The binder covers a loop-rich surface of a Chromatiaceae ferredoxin, where a cysteine-bearing loop and nearby nonpolar side chains lie alongside an acidic stretch and the C-terminal tail. The binder is an antibody Fv. Every structure and outcome here is a computed prediction, and none has been measured in an assay.

Target sequence: MISKVEVIDVACIGCGTCWVACPQAFKEHDIGDDLKALPTGGLGDQHIMRAAAEGCPTLAISLLDEAGLLLFPSEEARAALRASSDW

Starting design: VH: QVQLVESGGGVVQPGRSLRLSCAASGFTLSKKMMHWVRQAPGKGLEWVAIILMNGGNTYYADSVKGRFTISRDNSKNTLHLQMNSLRAEDTAIYYCARDVFIPRSGSSSLGMDVWGQGTTVTVSS VL: QSVLTQPPSVSEAPRQRVTISCSGSSSNSGRRRRNWYQQFPGKAPKLLIYYNNNRPSGVSDRFSGSKSGTSASLAISGLQSEDEAYYYCAARYGSGNSVVFGGGTKLTVL

The predicted pose of the binder on its target:
Amino acid sequence: MISKVEVIDVACIGCGTCWVACPQAFKEHDIGDDLKALPTGGLGDQHIMRAAAEGCPTLAISLLDEAGLLLFPSEEARAALRASSDW
Amino acid sequence: QVQLVESGGGVVQPGRSLRLSCAASGFTLSKKMMHWVRQAPGKGLEWVAIILMNGGNTYYADSVKGRFTISRDNSKNTLHLQMNSLRAEDTAIYYCARDVFIPRSGSSSLGMDVWGQGTTVTVSS
Amino acid sequence: QSVLTQPPSVSEAPRQRVTISCSGSSSNSGRRRRNWYQQFPGKAPKLLIYYNNNRPSGVSDRFSGSKSGTSASLAISGLQSEDEAYYYCAARYGSGNSVVFGGGTKLTVL
């Protein structure tokens, strides 16, 4: 089960998909000259949090279990994104 | 070297459909966010649609939502805009534009760094 | 009624400095980073400034951008007749999935 969400700041483009879809887990954060996502520290519906992470165009959202094991994304998915988007 | 070339513009009657194409060269189109932007005669720039890299999620301006579809053909390295139920107010030059994502502290994209020359769509009876 | 507000026109004498403003609302687009685009008549737009104050390769250092709060500015120093063009600011809008352009500013070099 998802017990924690994280956002990789440098990968976040601030599109807002996650904090609109799941405001219980994600919030907008004013970084002074733009907006990016941050975790709220809370959780939302398990399926909605997974959909938000899967819908992140840069795979900036990590989903973790109680033990800290990465549930999403897979290393393969992140590697494929980096190869396809000139990271 | 990096180039975008639009095509498919023309004169059509209201209510008809038209499909625009944008051929990309010098880069892999599916690795970028791609936009359509239009400009009515004598008017400013109006954003129309975006297709994101990875998964290809799409978003539209309210003025075209439900009528226009942005898509890409990775095998041909082309971007498309399917325009249905055309109206007189859709008359414009249509540009495709590339948007580059570069992750780093304080910056996550360049914005629309490469534009095509545009293709003209005229909707009149 | 653009979400980003620009003056419709500005003018200044050669070799002087001009600024073009771009104001957004505090609720969304005003808090977003600004890009600036230059467009000569009959030509496609060109990216001039990205992320408030960065110049792409090939853009003269006479062009500079800044942002304070919800207001952004494009400054052009050492004005030349070749700078006569339309200038558009842009930002992400709504949830950030869409883009909005300002209404554009026509620069005239007197």

Residues are numbered sequentially along each chain, not by an antibody convention.

Round 1 makes heavy-chain P103→L + light-chain R33→N. The proline rests against target W87, while the arginine forms a salt bridge with target D34 and a backbone hydrogen bond with D33. The pair is predicted to be harmless but no improvement, so the starting design remains the running best. Leucine also reaches target V10, and asparagine still hydrogen-bonds to D34 without the charge pairing, so gains and losses may cancel.

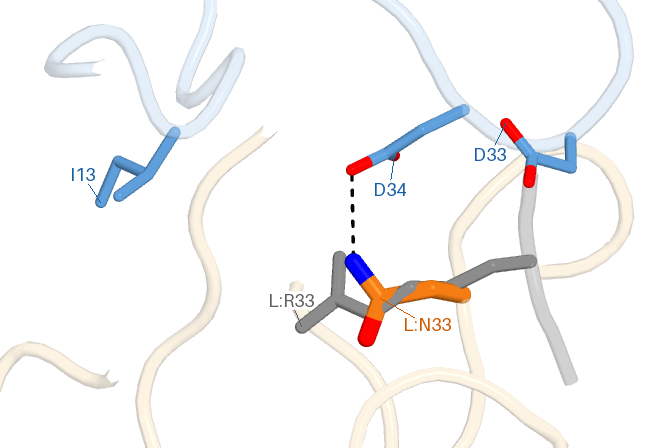
Light-chain R33→N near target I13, D33 and D34, with the old side chain gray, the new one orange and target residues blue. These views use one predicted model apiece and draw its polar contacts as dashes; the description keeps to bonds found in a majority of the models.

Round 2 tries heavy-chain K32→Y + light-chain S95→T. The lysine pairs with target D86, and the serine only grazes the region from target G14 to V20. The prediction is essentially unchanged, and neither substitution is kept. Tyrosine trades the salt bridge for a hydrogen bond to the target S84 backbone, while threonine meets target V20.

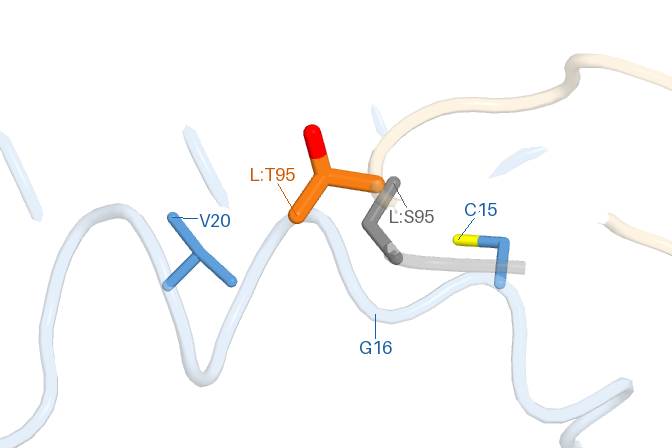
Light-chain S95→T near target C15, G16 and V20.

In round 3, heavy-chain N54→I + light-chain G96→P replaces residues that lightly brush the target, the first around P57 and L81 and the second at C15. The design comes out level and is set aside. Isoleucine leans on target L81 and proline on target T17 and V20, gains perhaps offset by heavy-chain F101 losing target W87.

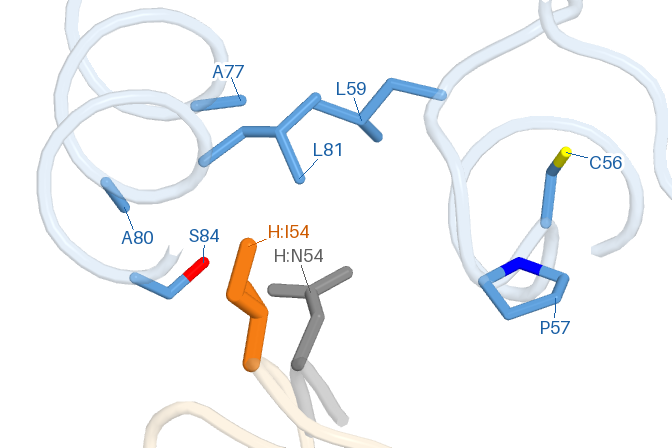
Heavy-chain N54→I near target P57, L59, A77 and L81.

Round 4 changes the same loosely engaged asparagine alone, as heavy-chain N54→V. This is predicted to be harmless, and the running best stands. Valine touches target A77, but a small nonpolar contact here seems to add little.

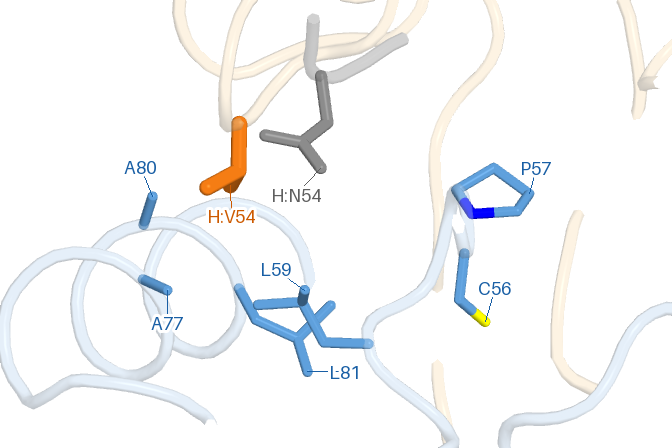
Heavy-chain N54→V near target P57, A77 and L81.

Round 5 introduces heavy-chain S30→E + K32→R. The serine has no lasting target contact, and the lysine pairs with target D86. The result is neither ahead nor behind in the prediction and is not kept. Neither new residue holds the target steadily, which suggests that the D86 salt bridge is dispensable.

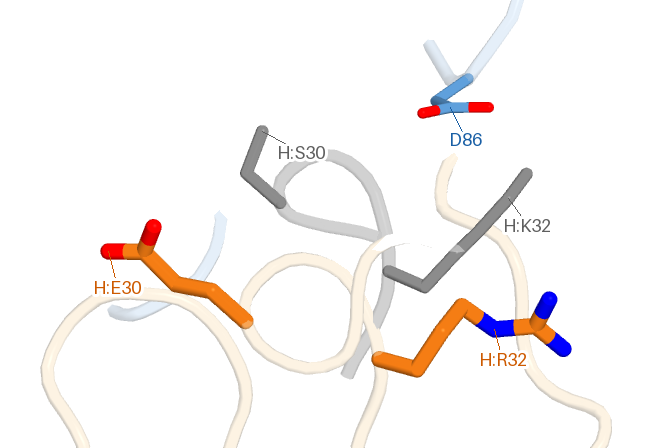
Heavy-chain S30→E + K32→R with target D86.

Round 6 tests light-chain R32→F, where arginine hydrogen-bonds to the target G14 backbone and lies against L35. The substitution is predicted to be harmless, without displacing the running best. The ring lies against target D34 and L35, possibly making up for the lost hydrogen bond.

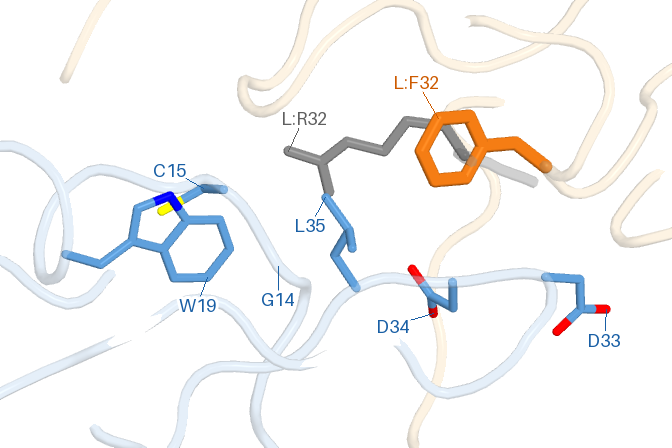
Light-chain R32→F near target G14, D34 and L35.

Round 7 makes heavy-chain F101→W in CDR-H3, where phenylalanine sits among target A11, I13, T58 and W87. It comes out ahead in the prediction and becomes the running best. Tryptophan touches the same residues, so its larger ring probably fills this mostly nonpolar site more completely.

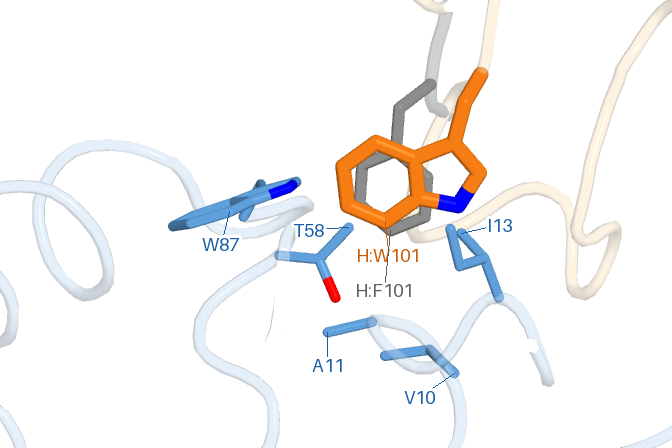
Heavy-chain F101→W among target A11, I13, T58 and W87.

Round 8 applies light-chain R32→I + R33→Y. In the running best, these arginines form salt bridges with target D30 and D34, respectively, and hydrogen-bond to the backbone between them. The pair is predicted to be very harmful and is discarded. The binder shifts, placing isoleucine against target G14 and C15 and tyrosine against target I13. Each arginine was replaced earlier without a net cost, so losing both charges may be what releases the acidic stretch, although the new side chains could also fit poorly.

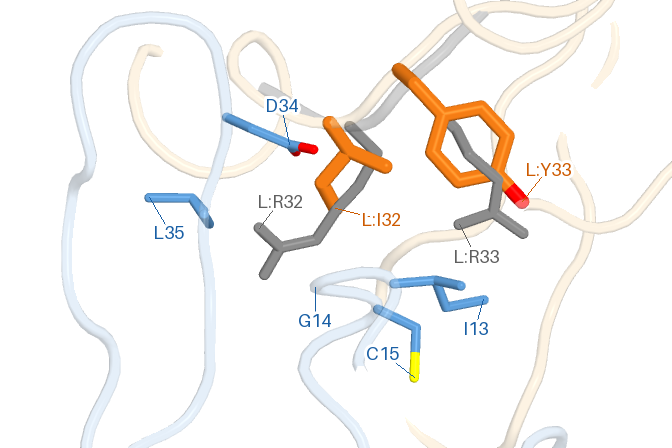
Light-chain R32→I + R33→Y near target I13, G14, C15 and D34, with the old binder laid onto the new pose.

Round 9 combines heavy-chain I102→T + light-chain N28→K. The isoleucine has no stable target partner, and the asparagine just reaches target D30. Together the substitutions are predicted to be helpful, and both are carried forward. Threonine contacts target D86, lysine sits loosely near target E28 and D30, and light-chain S95 gains a hydrogen bond to E28. A polar group and a positive charge plausibly suit these acidic surroundings, but neither can be credited alone.

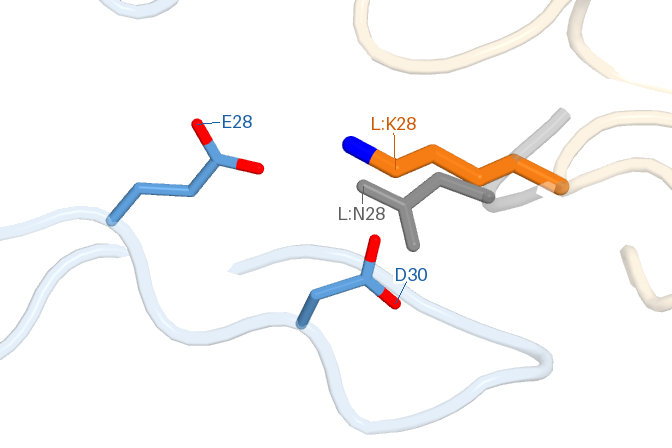
Light-chain N28→K near target E28 and D30.

Round 10 makes light-chain R31→L, at an arginine that now only skims target G32 and D33. The design comes out far behind in the prediction and is dropped. Leucine finds no steady partner, and heavy-chain G106 and S108 lose hydrogen bonds to target K36 and D34. The arginine's faint contacts do not explain so large an effect; its charge or its support of the loop may matter.

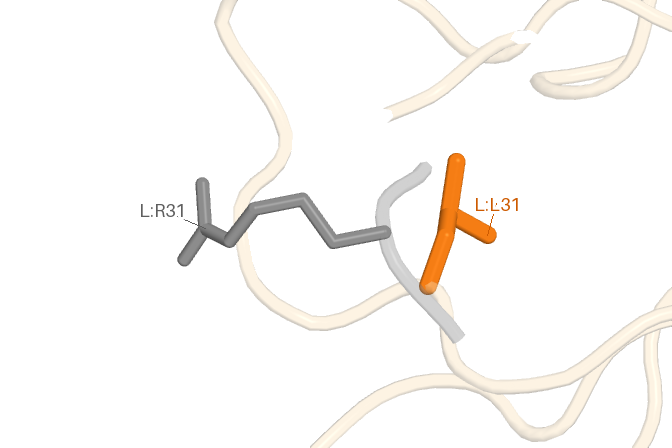
Light-chain R31→L, with the old binder laid onto the new pose and no target residue close enough to draw.

Round 11 tries heavy-chain L52→Y + Y59→W. The leucine lies against target I13, C15 and P57, and the original tyrosine grazes target C15 and T17. This pair is predicted to be harmful and is not kept. Heavy-chain Y52 retains the leucine's partners, while the tryptophan hydrogen-bonds to the target C15 backbone and meets G16 and V20. Heavy-chain S108 loses its bond to the target L35 backbone, so the added bulk may disturb the fit elsewhere.

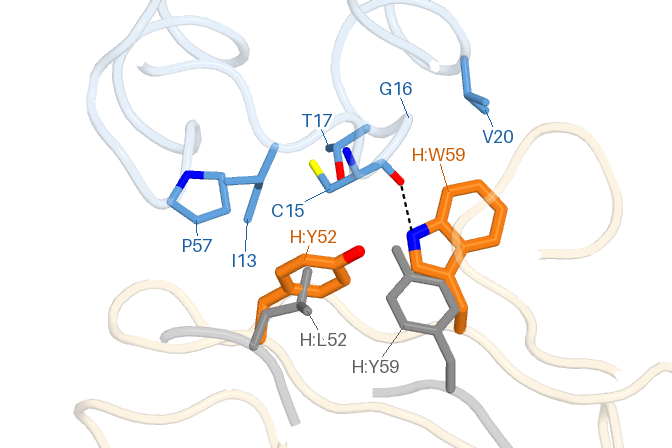
Heavy-chain L52→Y + Y59→W near target I13, C15, V20 and P57.

Round 12 makes heavy-chain P103→R, replacing a proline that touches only target W87. The substitution is predicted to be helpful and joins the running best. Arginine lies along target A11, L81 and W87, hydrogen-bonds to the backbone of T58 and L59, and pairs its own backbone with that of W87. Leucine brought no gain here as part of round 1, so the advantage probably comes from a long side chain whose tip can donate hydrogen bonds to backbone carbonyls.

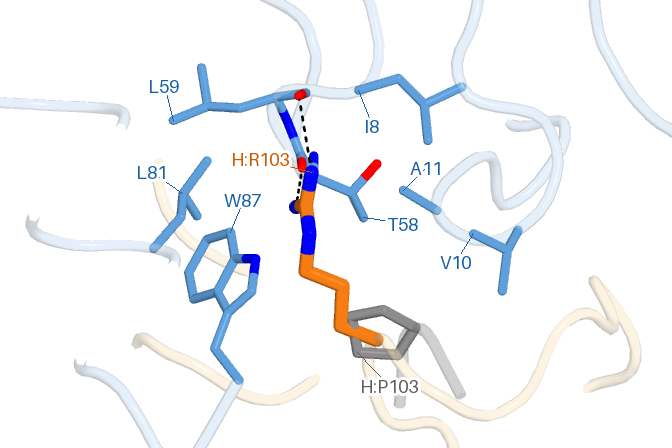
Heavy-chain P103→R among target A11, T58, L59, L81 and W87.

Round 13 tests heavy-chain K32→Y alone, with the lysine now only marginally touching target D86. It comes out behind in the prediction, so lysine stays. Tyrosine makes no lasting contact, and heavy-chain G106 and S107 lose hydrogen bonds to target K36 and D34. The same substitution was tolerated in round 2, so its cost appears to depend on the surrounding design.

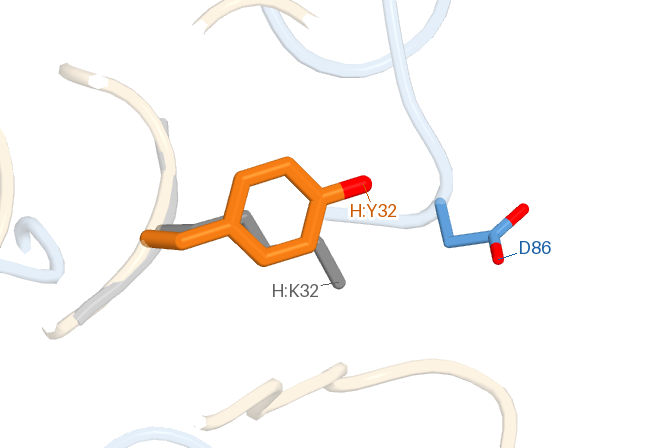
Heavy-chain K32→Y with target D86.

Round 14 makes light-chain R92→K, where arginine hydrogen-bonds to the backbone of target I13 and G14. The change is predicted to be harmful and is rejected. Lysine keeps the I13 bond and gains a salt bridge with target D34 but loses G14, while heavy-chain S108 loses its bonds to target D34 and L35. Charge alone seems unable to replace arginine's branched hydrogen-bonding group.

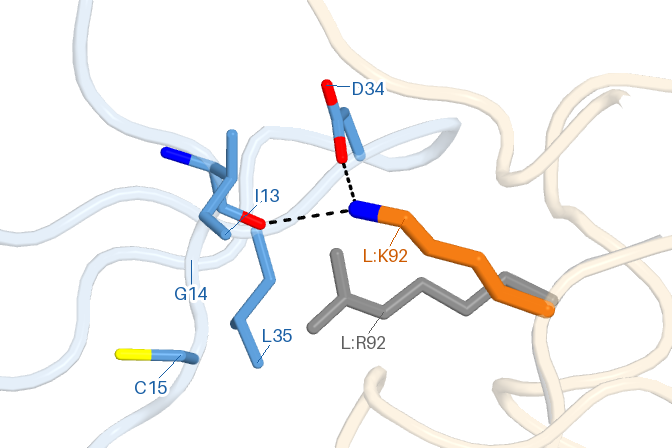
Light-chain R92→K near target I13, G14 and D34.

Round 15 tries light-chain K28→R, at a lysine that now forms a salt bridge with target E28. The prediction is level, and lysine is retained. Arginine pairs with both target E28 and D30, while light-chain S95 loses its bond to E28. Either positive side chain appears to serve.

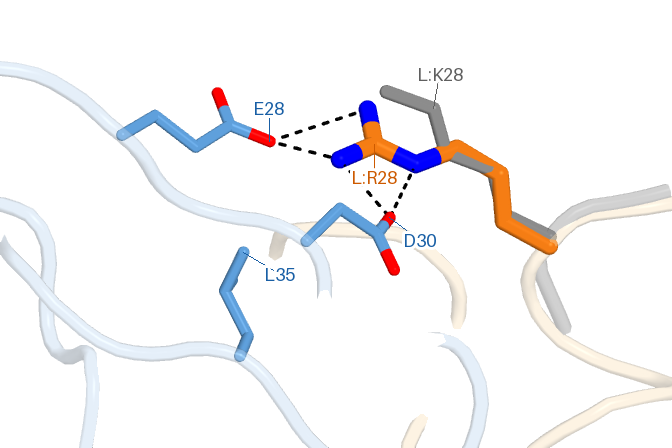
Light-chain K28→R near target E28, D30 and L35.

Round 16 makes heavy-chain W101→V, replacing the ring that rests on target A11, I13 and T58. Valine comes out behind in the prediction and is not adopted. It scarcely reaches target I13, and heavy-chain R103 loses its backbone bond to target W87. Together with round 7, this suggests that the site rewards a large side chain.

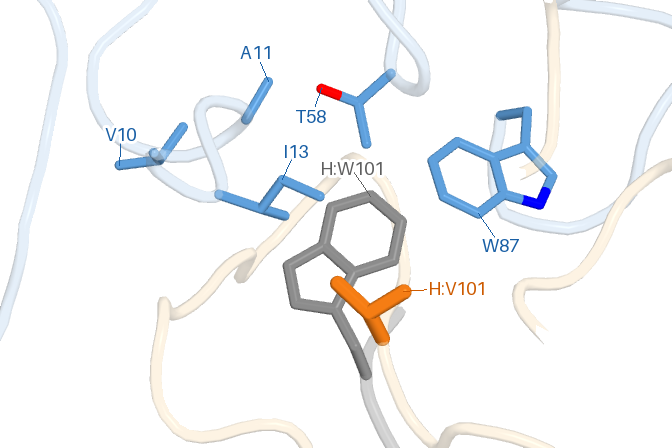
Heavy-chain W101→V among target A11, I13, T58 and W87.

The overall best is the design from round 12, carrying heavy-chain F101→W + I102→T + P103→R and light-chain N28→K. It comes out far ahead of the start in the prediction, and its interface is modelled with confidence.

Final design: VH: QVQLVESGGGVVQPGRSLRLSCAASGFTLSKKMMHWVRQAPGKGLEWVAIILMNGGNTYYADSVKGRFTISRDNSKNTLHLQMNSLRAEDTAIYYCARDVWTRRSGSSSLGMDVWGQGTTVTVSS VL: QSVLTQPPSVSEAPRQRVTISCSGSSSKSGRRRRNWYQQFPGKAPKLLIYYNNNRPSGVSDRFSGSKSGTSASLAISGLQSEDEAYYYCAARYGSGNSVVFGGGTKLTVL

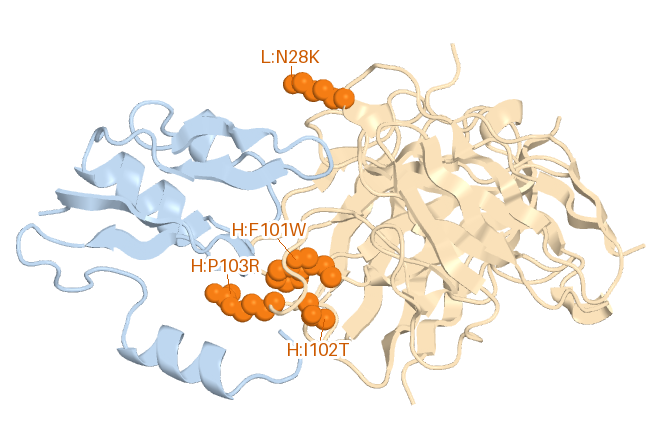
The final complex, with the target pale blue, the binder pale orange and side chains that differ from the start as orange spheres.

The predictions favor a binder that covers the nonpolar patch and meets the acidic stretch with positive charge. In CDR-H3, that means a large aromatic at heavy-chain 101 against target A11, I13 and T58, and arginine at heavy-chain 103 reaching the target T58 and L59 backbone. They favor arginine at light-chain 92 for the target I13 and G14 backbone, and basic residues at light-chain 28 and 31 to 33 near target E28, D30 and D34. The gain from light-chain K28 is seen only together with heavy-chain T102.

They disfavor shrinking heavy-chain 101, placing leucine at light-chain 31, replacing light-chain R32 and R33 together with uncharged bulky residues, enlarging heavy-chain 52 and 59 together, and adding heavy-chain Y32 to the final design. Several of these setbacks coincide with lost hydrogen bonds from heavy-chain 106 to 108 to target D34, L35 and K36, so preserving that network appears more valuable than adding scattered contacts elsewhere.